# Trial by Trial: A Nanobody Against Ribosome-Binding Factor A

The target is ribosome-binding factor A from a Clostridiales bacterium, a small protein that helps mature the small ribosomal subunit. The sequence used may be only one domain of it.

Target sequence: MSFRIDRLNSEMRKVIADVIDNKIKDPRVTQMVSVTNVEVAKDLKTAKVYLSIFGDEDKCKATFEAIRNAAGFIRKELSVAFSEIRSVPSLEFKLDTSMQYSSKIESILEDIKNGGGNNGN

The site considered here mixes surfaces. A strand from Met32 to Asn37 runs through it, with Ser52 and Phe54 on another strand. One helix offers Ser10, Arg13 and Lys14, and another stretch of helix offers Asp21 and Asn22. Met99 and Tyr101 add a greasy patch in a loop.

The binder is a nanobody, a single antibody domain with three variable loops: CDR1, CDR2 and CDR3. Residues are numbered sequentially along the chain, not by an antibody scheme.

Starting binder: QVQLQESGGGLVQAGGSLRLSCAASGRTSDIHAMGWFRQAPGKEREFVAAVELRRGRTYYADSVKGRFTISRDNAKNTVFLQMNSLKPEDTAVYYCAGKFDEVTGGGPRPDYYWGKGTQVTVSS

Backbone model:
């Protein structure tokens, strides 16, 4: 079963990328989007979809929100592509910020430094 | 592993032109897109331009639209940045980046690789 989850993650990533690139018609999707990773939960009910978006920061934020708002459409396209699966997972989109901007990295570091209620509880 | 090699940087007067190139080698069959970022001293790295290698769609930062053109060599995994009407504020190290087709699971991983950079200096 772990082999099937890894394959499912990879195949879903390709379909999601194709839908974002070619099928979403929202004019706010203006920037180049990469689907960097898909993590389907073990119970197959949810999936995390990690996005990296190239471009000016304000346009990247608008593109990200447009993709999040299209989650239902993207999920519908997944059901067509994966008809053998009883129910495709619901999607949670996340930004992958690993190499984008130093100001974003600094904001994350400040949150860690100032967030006294971290995972220490 | 992918390596990205930039070339074409140098010193040019304001109003002049330069053409940067970036060649990808190694596991290049997985690259979906290539592009350019730049970083001036004391400033954040910023996006400049990108092109999707399969579909040919291009993307530009507002600050370079109409002056810079990204293009590709269909026979090679090579992209070019034609920079016209250069201004002193275009002075920076220009980095090539390549976006990959697939990222394996198991944790955070960059969706692209960086070149070492090439210096562009625009004198007034």
């Amino acid at each position: 079963m772990s082999f099937r989850i890894d394959r499912l993650n990879s195949e879903m990533r390709k379909v999601i990328a194709d839908v974002i690139d070619n099928k979403i018609k929202d004019p706010r999707v203006t920037q180049m989007v990469s689907v960097t990773n898909v993590e389907v939960a073990k119970d197959l009910k949810t999936a995390k979809v990690y996005l990296s978006i190239f471009g000016d920061e304000d346009k990247c934020k608008a593109t990200f929100e447009a993709i999040r708002n299209a989650a239902g459409f993207i999920r519908k396209e997944l059901s067509v592509a994966f008809s053998e699966i009883r129910s495709v997972p619901s999607l949670e989109f996340k930004l992958d910020t690993s190499m984008q901007y130093s100001s974003k990295i600094e904001s994350i570091l400040e949150d860690i430094k100032n967030g006294g209620g971290n995972n220490g509880n | 592993q992918v390596q990205l090699q930039e070339s074409g940087g140098g010193l040019v007067q304001a109003g002049g032109s330069l053409r940067l190139s970036c060649a990808a080698s190694g596991r290049t069959s997985d690259i979906h897109a290539m592009g350019w970022f730049r970083q001036a001293p004391g400033k954040e790295r910023e996006f400049v331009a990108a092109v999707e290698l399969r579909r040919g769609r291009t993307y530009y930062a507002d600050s370079v639209k109409g002056r810079f053109t990204i293009s590709r060599d269909n026979a090679k995994n090579t992209v070019f940045l034609q920079m016209n009407s250069l201004k002193p504020e275009d002075t920076a190290v220009y980095y090539c980046a390549g976006k990959f087709d697939e990222v394996t699971g198991g944790g955070p991983r960059p969706d692209y690789y960086w070149g070492k950079g090439t210096q562009v200096t625009v004198s007034s």

Structures and outcomes alike are computed: each effect is a structure prediction model's judgment of the interface, and no experiment has confirmed any of them. The starting design has no pose the model trusts. Each trial is compared with the incumbent, the best design so far, and replaces it only if predicted to be better.

## The CDR3 loop

Thinking about Y112Q for the binder, late in CDR3. Worth it?

Result: Not for binding; no change is predicted, and the starting design remains the incumbent. The mutation trades a large aromatic ring for a smaller polar side chain. Neither version is placed reliably on the target, so the contacts cannot explain the tie.

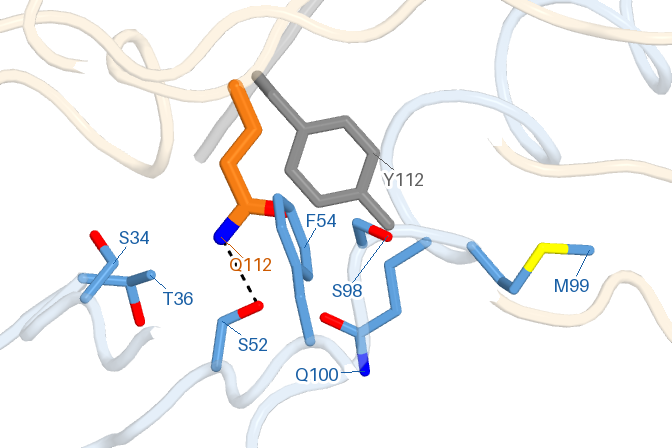
Close-up of Y112Q, old side chain gray and new one orange, with target residues Ser34, Thr36, Ser52, Phe54, Ser98, Met99 and Gln100 in blue. Here and below, any dashes link polar atoms that lie close in one sampled model; the text follows the consensus of the predictions, so the two can differ.

Is it true that D101E, also in CDR3, would leave binding to the target unaffected?

Result: Yes, essentially unaffected, by prediction; the incumbent stays. Glutamate keeps aspartate's negative charge and is slightly longer. Again there is no trustworthy pose on either side, so no contact can be credited or blamed.

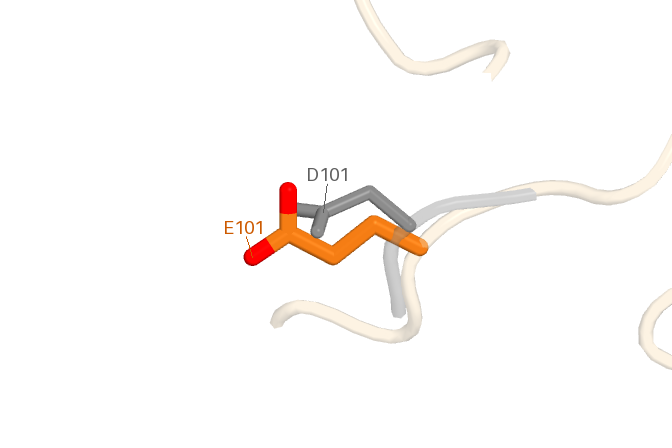
Close-up of D101E, with the old binder laid onto the new pose and no target residue close enough to be drawn.

## The CDR2 loop

Should R57L, in CDR2, be considered a gain-of-binding variant?

Result: No, it is predicted to lose binding, and the incumbent stays. Leucine removes arginine's positive charge and hydrogen-bonding ability. Whether either matters here is unclear, because both versions lack a dependable pose.

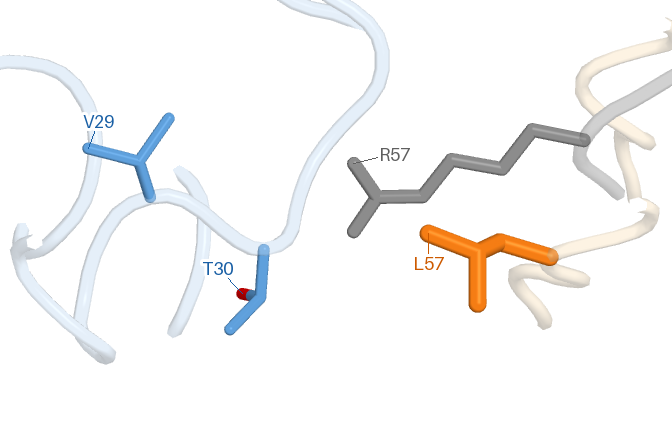
Close-up of R57L, with target residues Val29 and Thr30 in blue.

For a report, a short answer please: what is the expected effect of E52K, in CDR2, on binding?

Result: Expected to enhance binding, so E52K is carried forward as the new incumbent. Glu52 has no reliable contact. Lys52 is modelled in a salt bridge with the target's Asp21, its side chain also hydrogen-bonding to the backbone of Val33 and packing against Asp21 and Met32. Reversing the charge probably helps because a positive group suits acidic Asp21 where a negative one would be repelled.

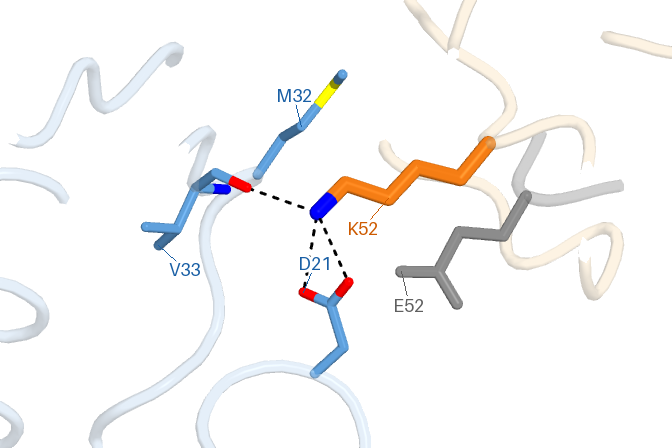
Close-up of E52K, with target residues Asp21, Met32 and Val33 in blue.

Relative to the incumbent, would R55I, in CDR2, be expected to raise or lower binding to the target?

Result: Raise it, most likely, according to the model; R55I joins E52K in the incumbent. On paper the exchange looks costly. Arg55 has a salt bridge with the target's Asp18 and a hydrogen bond to Asn22, while Ile55 merely packs against Asp21. The pose also shifts: the binder's Trp114 gains contact with Ser103, while Asp62 loses Lys59 and Tyr112 loses Phe54. These contacts do not plainly account for the gain.

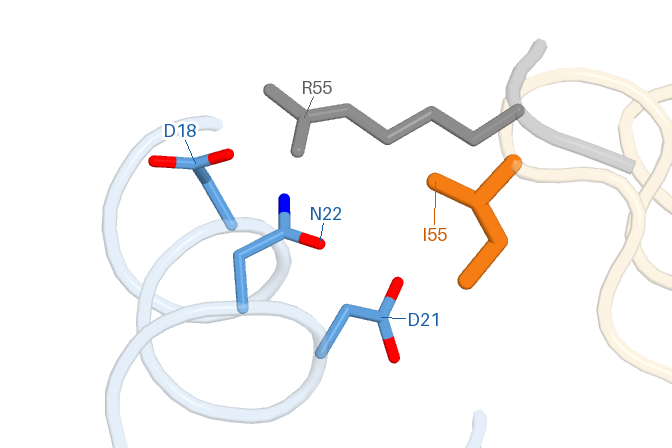
Close-up of R55I, with target residues Asp18, Asp21 and Asn22 in blue.

## CDR3 beside the Ser34 to Thr36 strand

Will the target be bound less tightly after P110L, in CDR3?

Result: Yes, less tightly, by prediction, and the incumbent stays. Yet the local contacts improve. Pro110 only grazes the target's Thr36, whereas Leu110 packs against Arg13 and Thr36 and pairs backbone to backbone with Thr36. Arg109 also reaches Asn37. The pose moves, however, and Trp114 gives up Ser103 and Glu106, a loss that may outweigh the local gain.

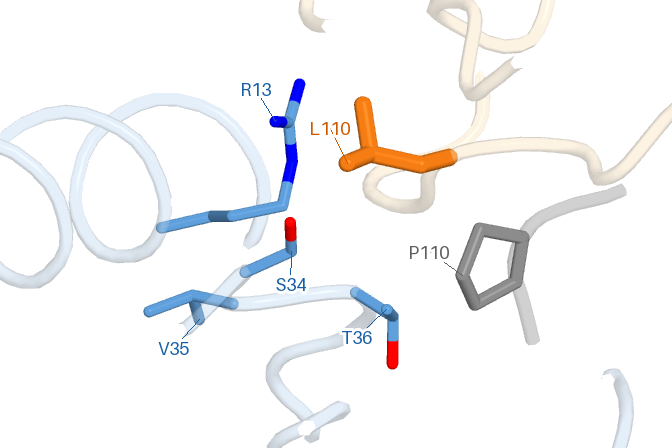
Close-up of P110L, with the old binder laid onto the new pose and target residues Arg13, Ser34, Val35 and Thr36 in blue.

Thinking about K52M + F100K + D101S + Y112D for the binder, one mutation in CDR2 and three in CDR3. Worth it?

Result: Probably not; binding is predicted to fall by a large margin, and the incumbent stays. Beforehand, Lys52 holds Asp21, Phe100 packs on the target's Met32 and Phe54 while its backbone hydrogen-bonds to Ser34, Tyr112 packs on Met99, and Asp101 lightly touches Ser34 and Val35. Afterward no reliable pose remains. Losing a charge pair and two aromatic rings at once is a plausible cause, but the mutations cannot be separated.

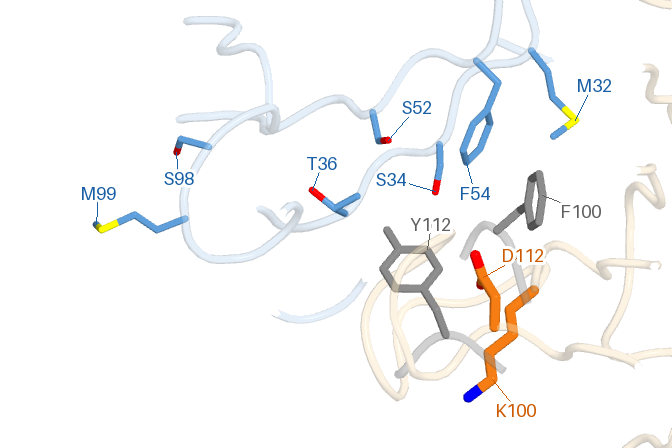
Close-up of Y112D and F100K, with target residues Met32, Ser34, Thr36, Ser52, Phe54, Ser98 and Met99 in blue.

## CDR1 and CDR3 together

Is it true that H32D + K99N + D101E + P110L, the first in CDR1 and the rest in CDR3, would leave binding to the target unaffected?

Result: No, binding would rise, by prediction, and all four mutations enter the incumbent. His32 and Lys99 make no steady contact; Asp32 and Asn99 each hydrogen-bond to the target's Ser34. Glu101 forms salt bridges with Arg13 and Lys14 and a hydrogen bond to Ser10, where Asp101 only brushes the strand. Leu110 makes the same contacts as in its solo trial, and Trp114 again leaves Ser103 and Glu106. In this shifted pose, though, Ala33 meets Met32, Phe37 meets Tyr101 and Glu44 hydrogen-bonds to Ser103. The added polar and charged pairs may explain the gain, but no single mutation can claim it.

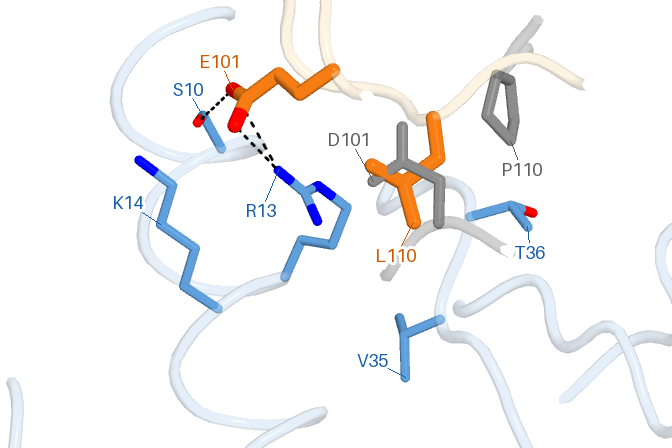
Close-up of D101E and P110L, with the old binder laid onto the new pose and target residues Ser10, Arg13, Lys14, Val35 and Thr36 in blue.

## The surface around Met32 and Ser34

Should A33K + Y59M + G107N + Y112M, spread over all three loops, be considered a gain-of-binding variant?

Result: No, it is predicted to lose binding heavily, and the incumbent stays. Before the change, Ala33 packs on the target's Met32, Tyr59 on Gln31 and Met32, and Tyr112 on Thr36, Ser52, Phe54 and Met99, with a hydrogen bond to Ser52. Gly107 lightly touches Ser10. Afterward the pose is no longer dependable. Two aromatic residues vanish and a bulky charge replaces small Ala33; any of these could contribute.

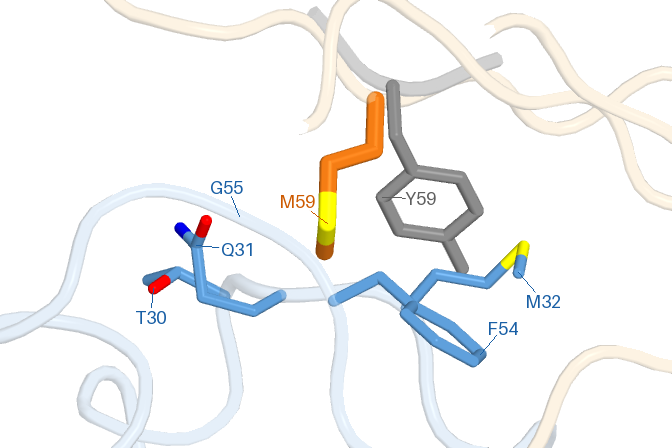
Close-up of Y59M, with the variant laid onto the earlier design's pose and target residues Thr30, Gln31, Met32, Phe54 and Gly55 in blue.

For a report, a short answer please: what is the expected effect of D32S, in CDR1, on binding?

Result: Expected to diminish binding, so Asp32 stays in the incumbent. Asp32 hydrogen-bonds to the target's Ser34; Ser32 makes no steady contact. Phe37 also loses Tyr101, though Lys52 regains packing on Asp21. Serine is shorter and uncharged, which probably leaves Ser34 without its partner.

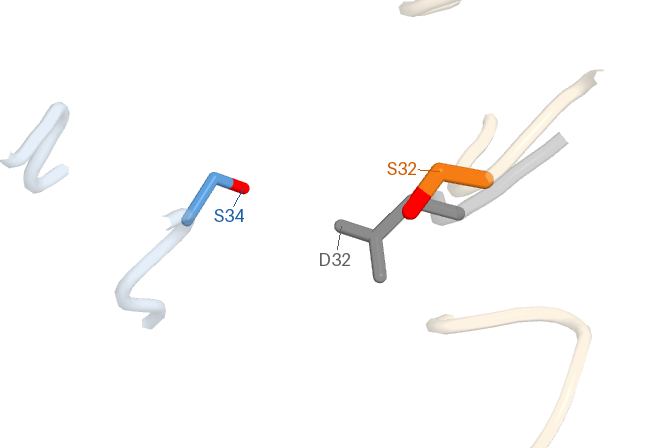
Close-up of D32S, with target residue Ser34 in blue.

Relative to the incumbent, would Y59K, in CDR2, be expected to raise or lower binding to the target?

Result: Lower it, most likely, in the model's view; the incumbent stays. Tyr59 packs on the target's Gln31 and Met32, while the binder's new Lys59 keeps only Met32. Ala33 loses its contact with Met32, and Asp62 its contact with Asp56. The likely reason is that lysine lacks the flat aromatic surface that tyrosine offers.

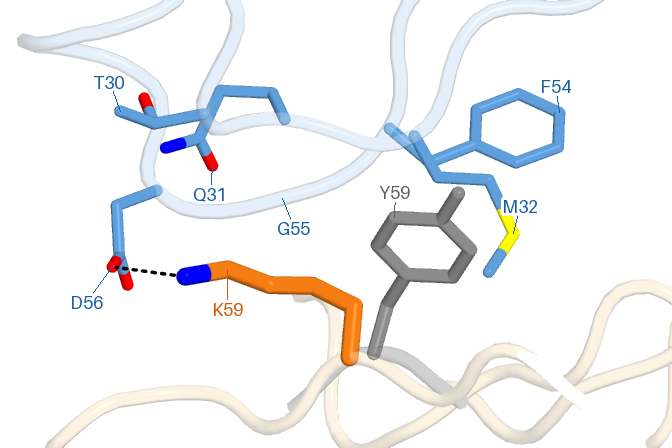
Close-up of Y59K, with target residues Thr30, Gln31, Met32, Phe54, Gly55 and Asp56 in blue.

## All three loops

Will the target be bound less tightly after A33S + R54S + T104Y + P108S, with one mutation in CDR1, one in CDR2 and two in CDR3?

Result: No, more tightly, by prediction, and all four become part of the incumbent. Ser33 still packs on the target's Met32. Ser54 and Tyr104 make only faint contacts, with Asp21 and Asp6. Pro108 packs on Asn9 and Ser10 and hydrogen-bonds to Arg13 through its backbone; Ser108 uses both backbone and side chain to hydrogen-bond to Ser10 and Arg13. Asn99 loses its hydrogen bond to Ser34, and Tyr112 its contact with Thr36. Serine's polar side chain at 108 offers the clearest possible reason, but the trial does not isolate it.

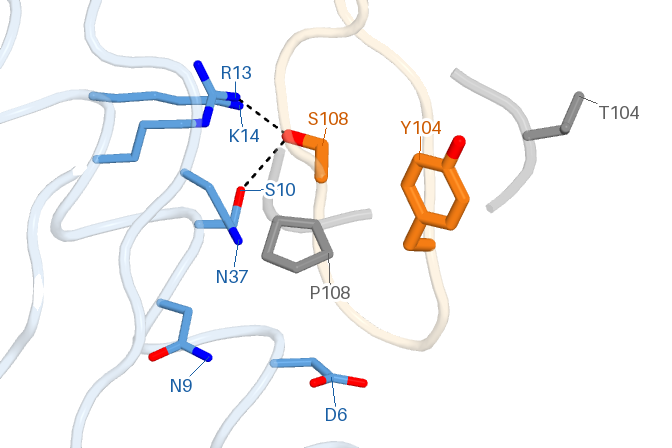
Close-up of P108S and T104Y, with target residues Asp6, Asn9, Ser10, Arg13, Lys14 and Asn37 in blue.

Thinking about L53V + S54R + G56D + Y112D for the binder, three mutations in CDR2 and one in CDR3. Worth it?

Result: Probably not; a large fall in binding is predicted, and the incumbent stays. Tyr112 packs on the target's Phe54 and Met99, but Asp112 makes no steady contact. The three CDR2 positions have little contact before and none after. The pose shifts, costing Asp32 its bond to Ser34, Ser33 its packing on Met32 and Glu101 its salt bridge with Lys14. Placing a charge where an aromatic ring met greasy residues may be the main harm, though the group hides each share.

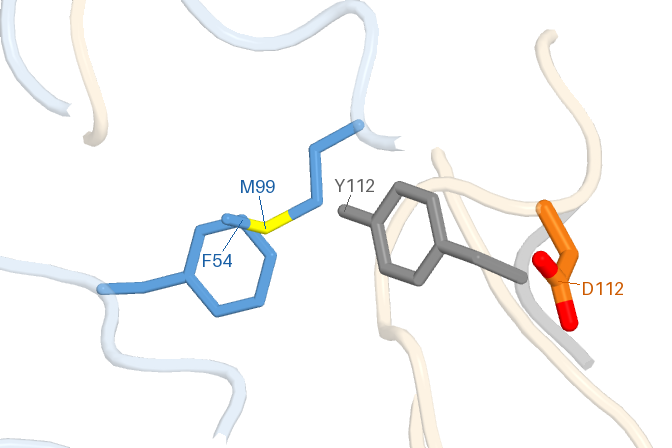
Close-up of Y112D, with target residues Phe54 and Met99 in blue.

Is it true that K52L + Y59F + N99T + R109T, two mutations in CDR2 and two in CDR3, would leave binding to the target unaffected?

Result: No, binding would drop far, by prediction, and the incumbent stays. Lys52 has its salt bridge with Asp21, Tyr59 packs on Gln31 and Met32, Arg109 packs on Asn37, and Asn99 lightly touches the strands. None of this survives in a dependable pose. Leucine cannot replace lysine's charge, a likely contributor, but the others may matter too.

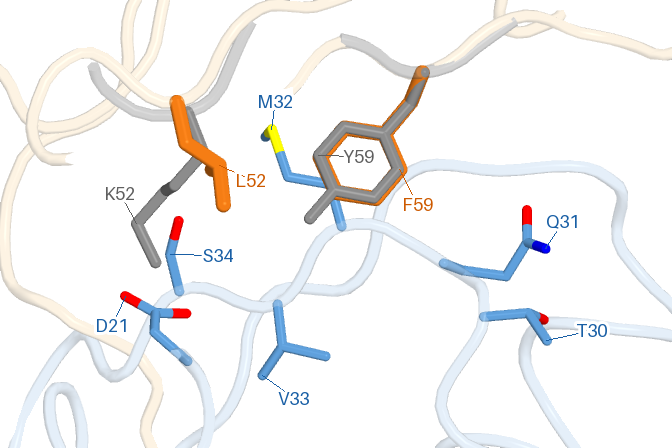
Close-up of K52L and Y59F, with the variant laid onto the earlier design's pose and target residues Asp21, Thr30, Gln31, Met32, Val33 and Ser34 in blue.

Should D32N + A50L + G107F + S108T, again drawn from all three loops, be considered a gain-of-binding variant?

Result: No, it is predicted to lose binding by a wide margin, and the incumbent stays. Asp32 bonds to Ser34, Ala50 packs on Met32, Gly107 grazes the helix at Asp6, Arg7 and Ser10, and Ser108 hydrogen-bonds to Ser10 and Arg13. With the mutations, the pose becomes unreliable. Extra bulk at 50 and 107 may crowd the interface, but the trial cannot single out a culprit.

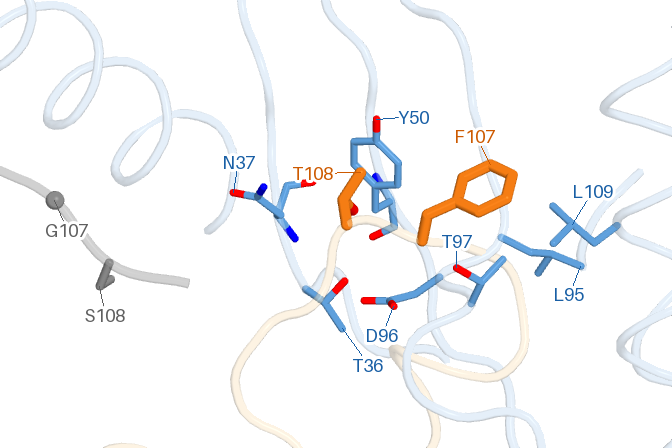
Close-up of S108T and G107F, with the variant laid onto the earlier design's pose and target residues Thr36, Asn37, Tyr50, Leu95, Asp96, Thr97 and Leu109 in blue.

## CDR3 beside the Phe3 to Arg7 helix

For a report, a short answer please: what is the expected effect of G106N, in CDR3, on binding?

Result: Expected to have no real effect, so Gly106 stays. Glycine lightly touches the target's Phe3, Asp6 and Arg7, while Asn106 packs on Phe3. The extra contact brings no predicted benefit, perhaps because a polar side chain gains little from a greasy neighbor.

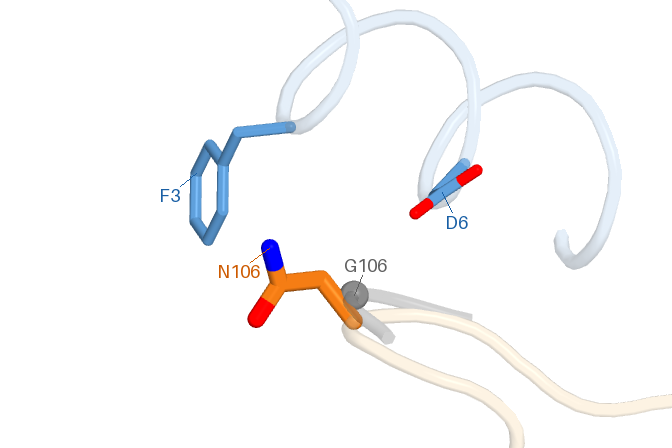
Close-up of G106N, with target residues Phe3 and Asp6 in blue.

Relative to the incumbent, would G106R be expected to raise or lower binding to the target?

Result: Neither; it would likely leave binding unchanged, and Gly106 stays. Arg106 also packs on Phe3, but sits near the target's Arg7, and Ser108 loses its side-chain hydrogen bond to Ser10. Repulsion between like charges may offset the added packing.

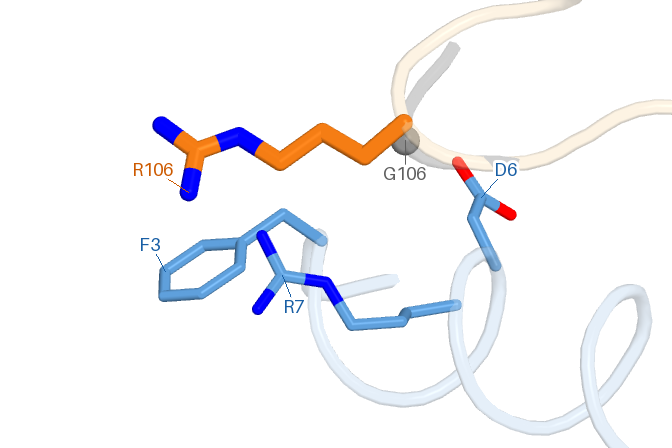
Close-up of G106R, with target residues Phe3, Asp6 and Arg7 in blue.

The overall best is therefore the incumbent that took in A33S + R54S + T104Y + P108S. It is predicted to be far better than the starting design, with a confident modelled interface.

Final binder: QVQLQESGGGLVQAGGSLRLSCAASGRTSDIDSMGWFRQAPGKEREFVAAVKLSIGRTYYADSVKGRFTISRDNAKNTVFLQMNSLKPEDTAVYYCAGNFEEVYGGGSRLDYYWGKGTQVTVSS

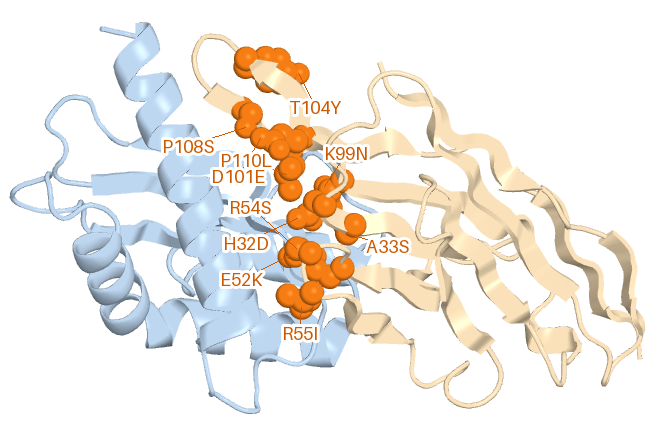
The whole final complex, target pale blue and binder pale orange, with the side chains that differ from the start as orange spheres.

## What this target wants from a binder

The predictions favor a positive side chain at 52 to meet Asp21: lysine gains over glutamate alone, and the groups that replace it with methionine or leucine fail. At 32 they favor aspartate facing Ser34, since serine alone is worse. At 59 they favor tyrosine against Gln31 and Met32, since lysine alone is worse. Isoleucine is preferred to arginine at 55, for reasons the contacts leave open.

Other lessons carry more doubt. Glu101 reaches Arg13 and Lys14, and Ser108 reaches Ser10 and Arg13, but both arrive in groups, and D101E alone changes nothing in the unposed start. Leu110 loses alone and gains in company, so its value seems to depend on context. Tyr112 suits the Phe54 and Met99 patch; groups that put aspartate or methionine there fail badly, although glutamine is neutral in the starting design. The framework residues Phe37, Arg45, Phe47 and Trp114 also line that greasy patch and are never varied.

The predictions advise against giving up the charge at 52 or the aromatic ring at 59, and suggest caution about putting a charge at 112 or bulk at 50 and 107. Position 106 tolerates change without rewarding it.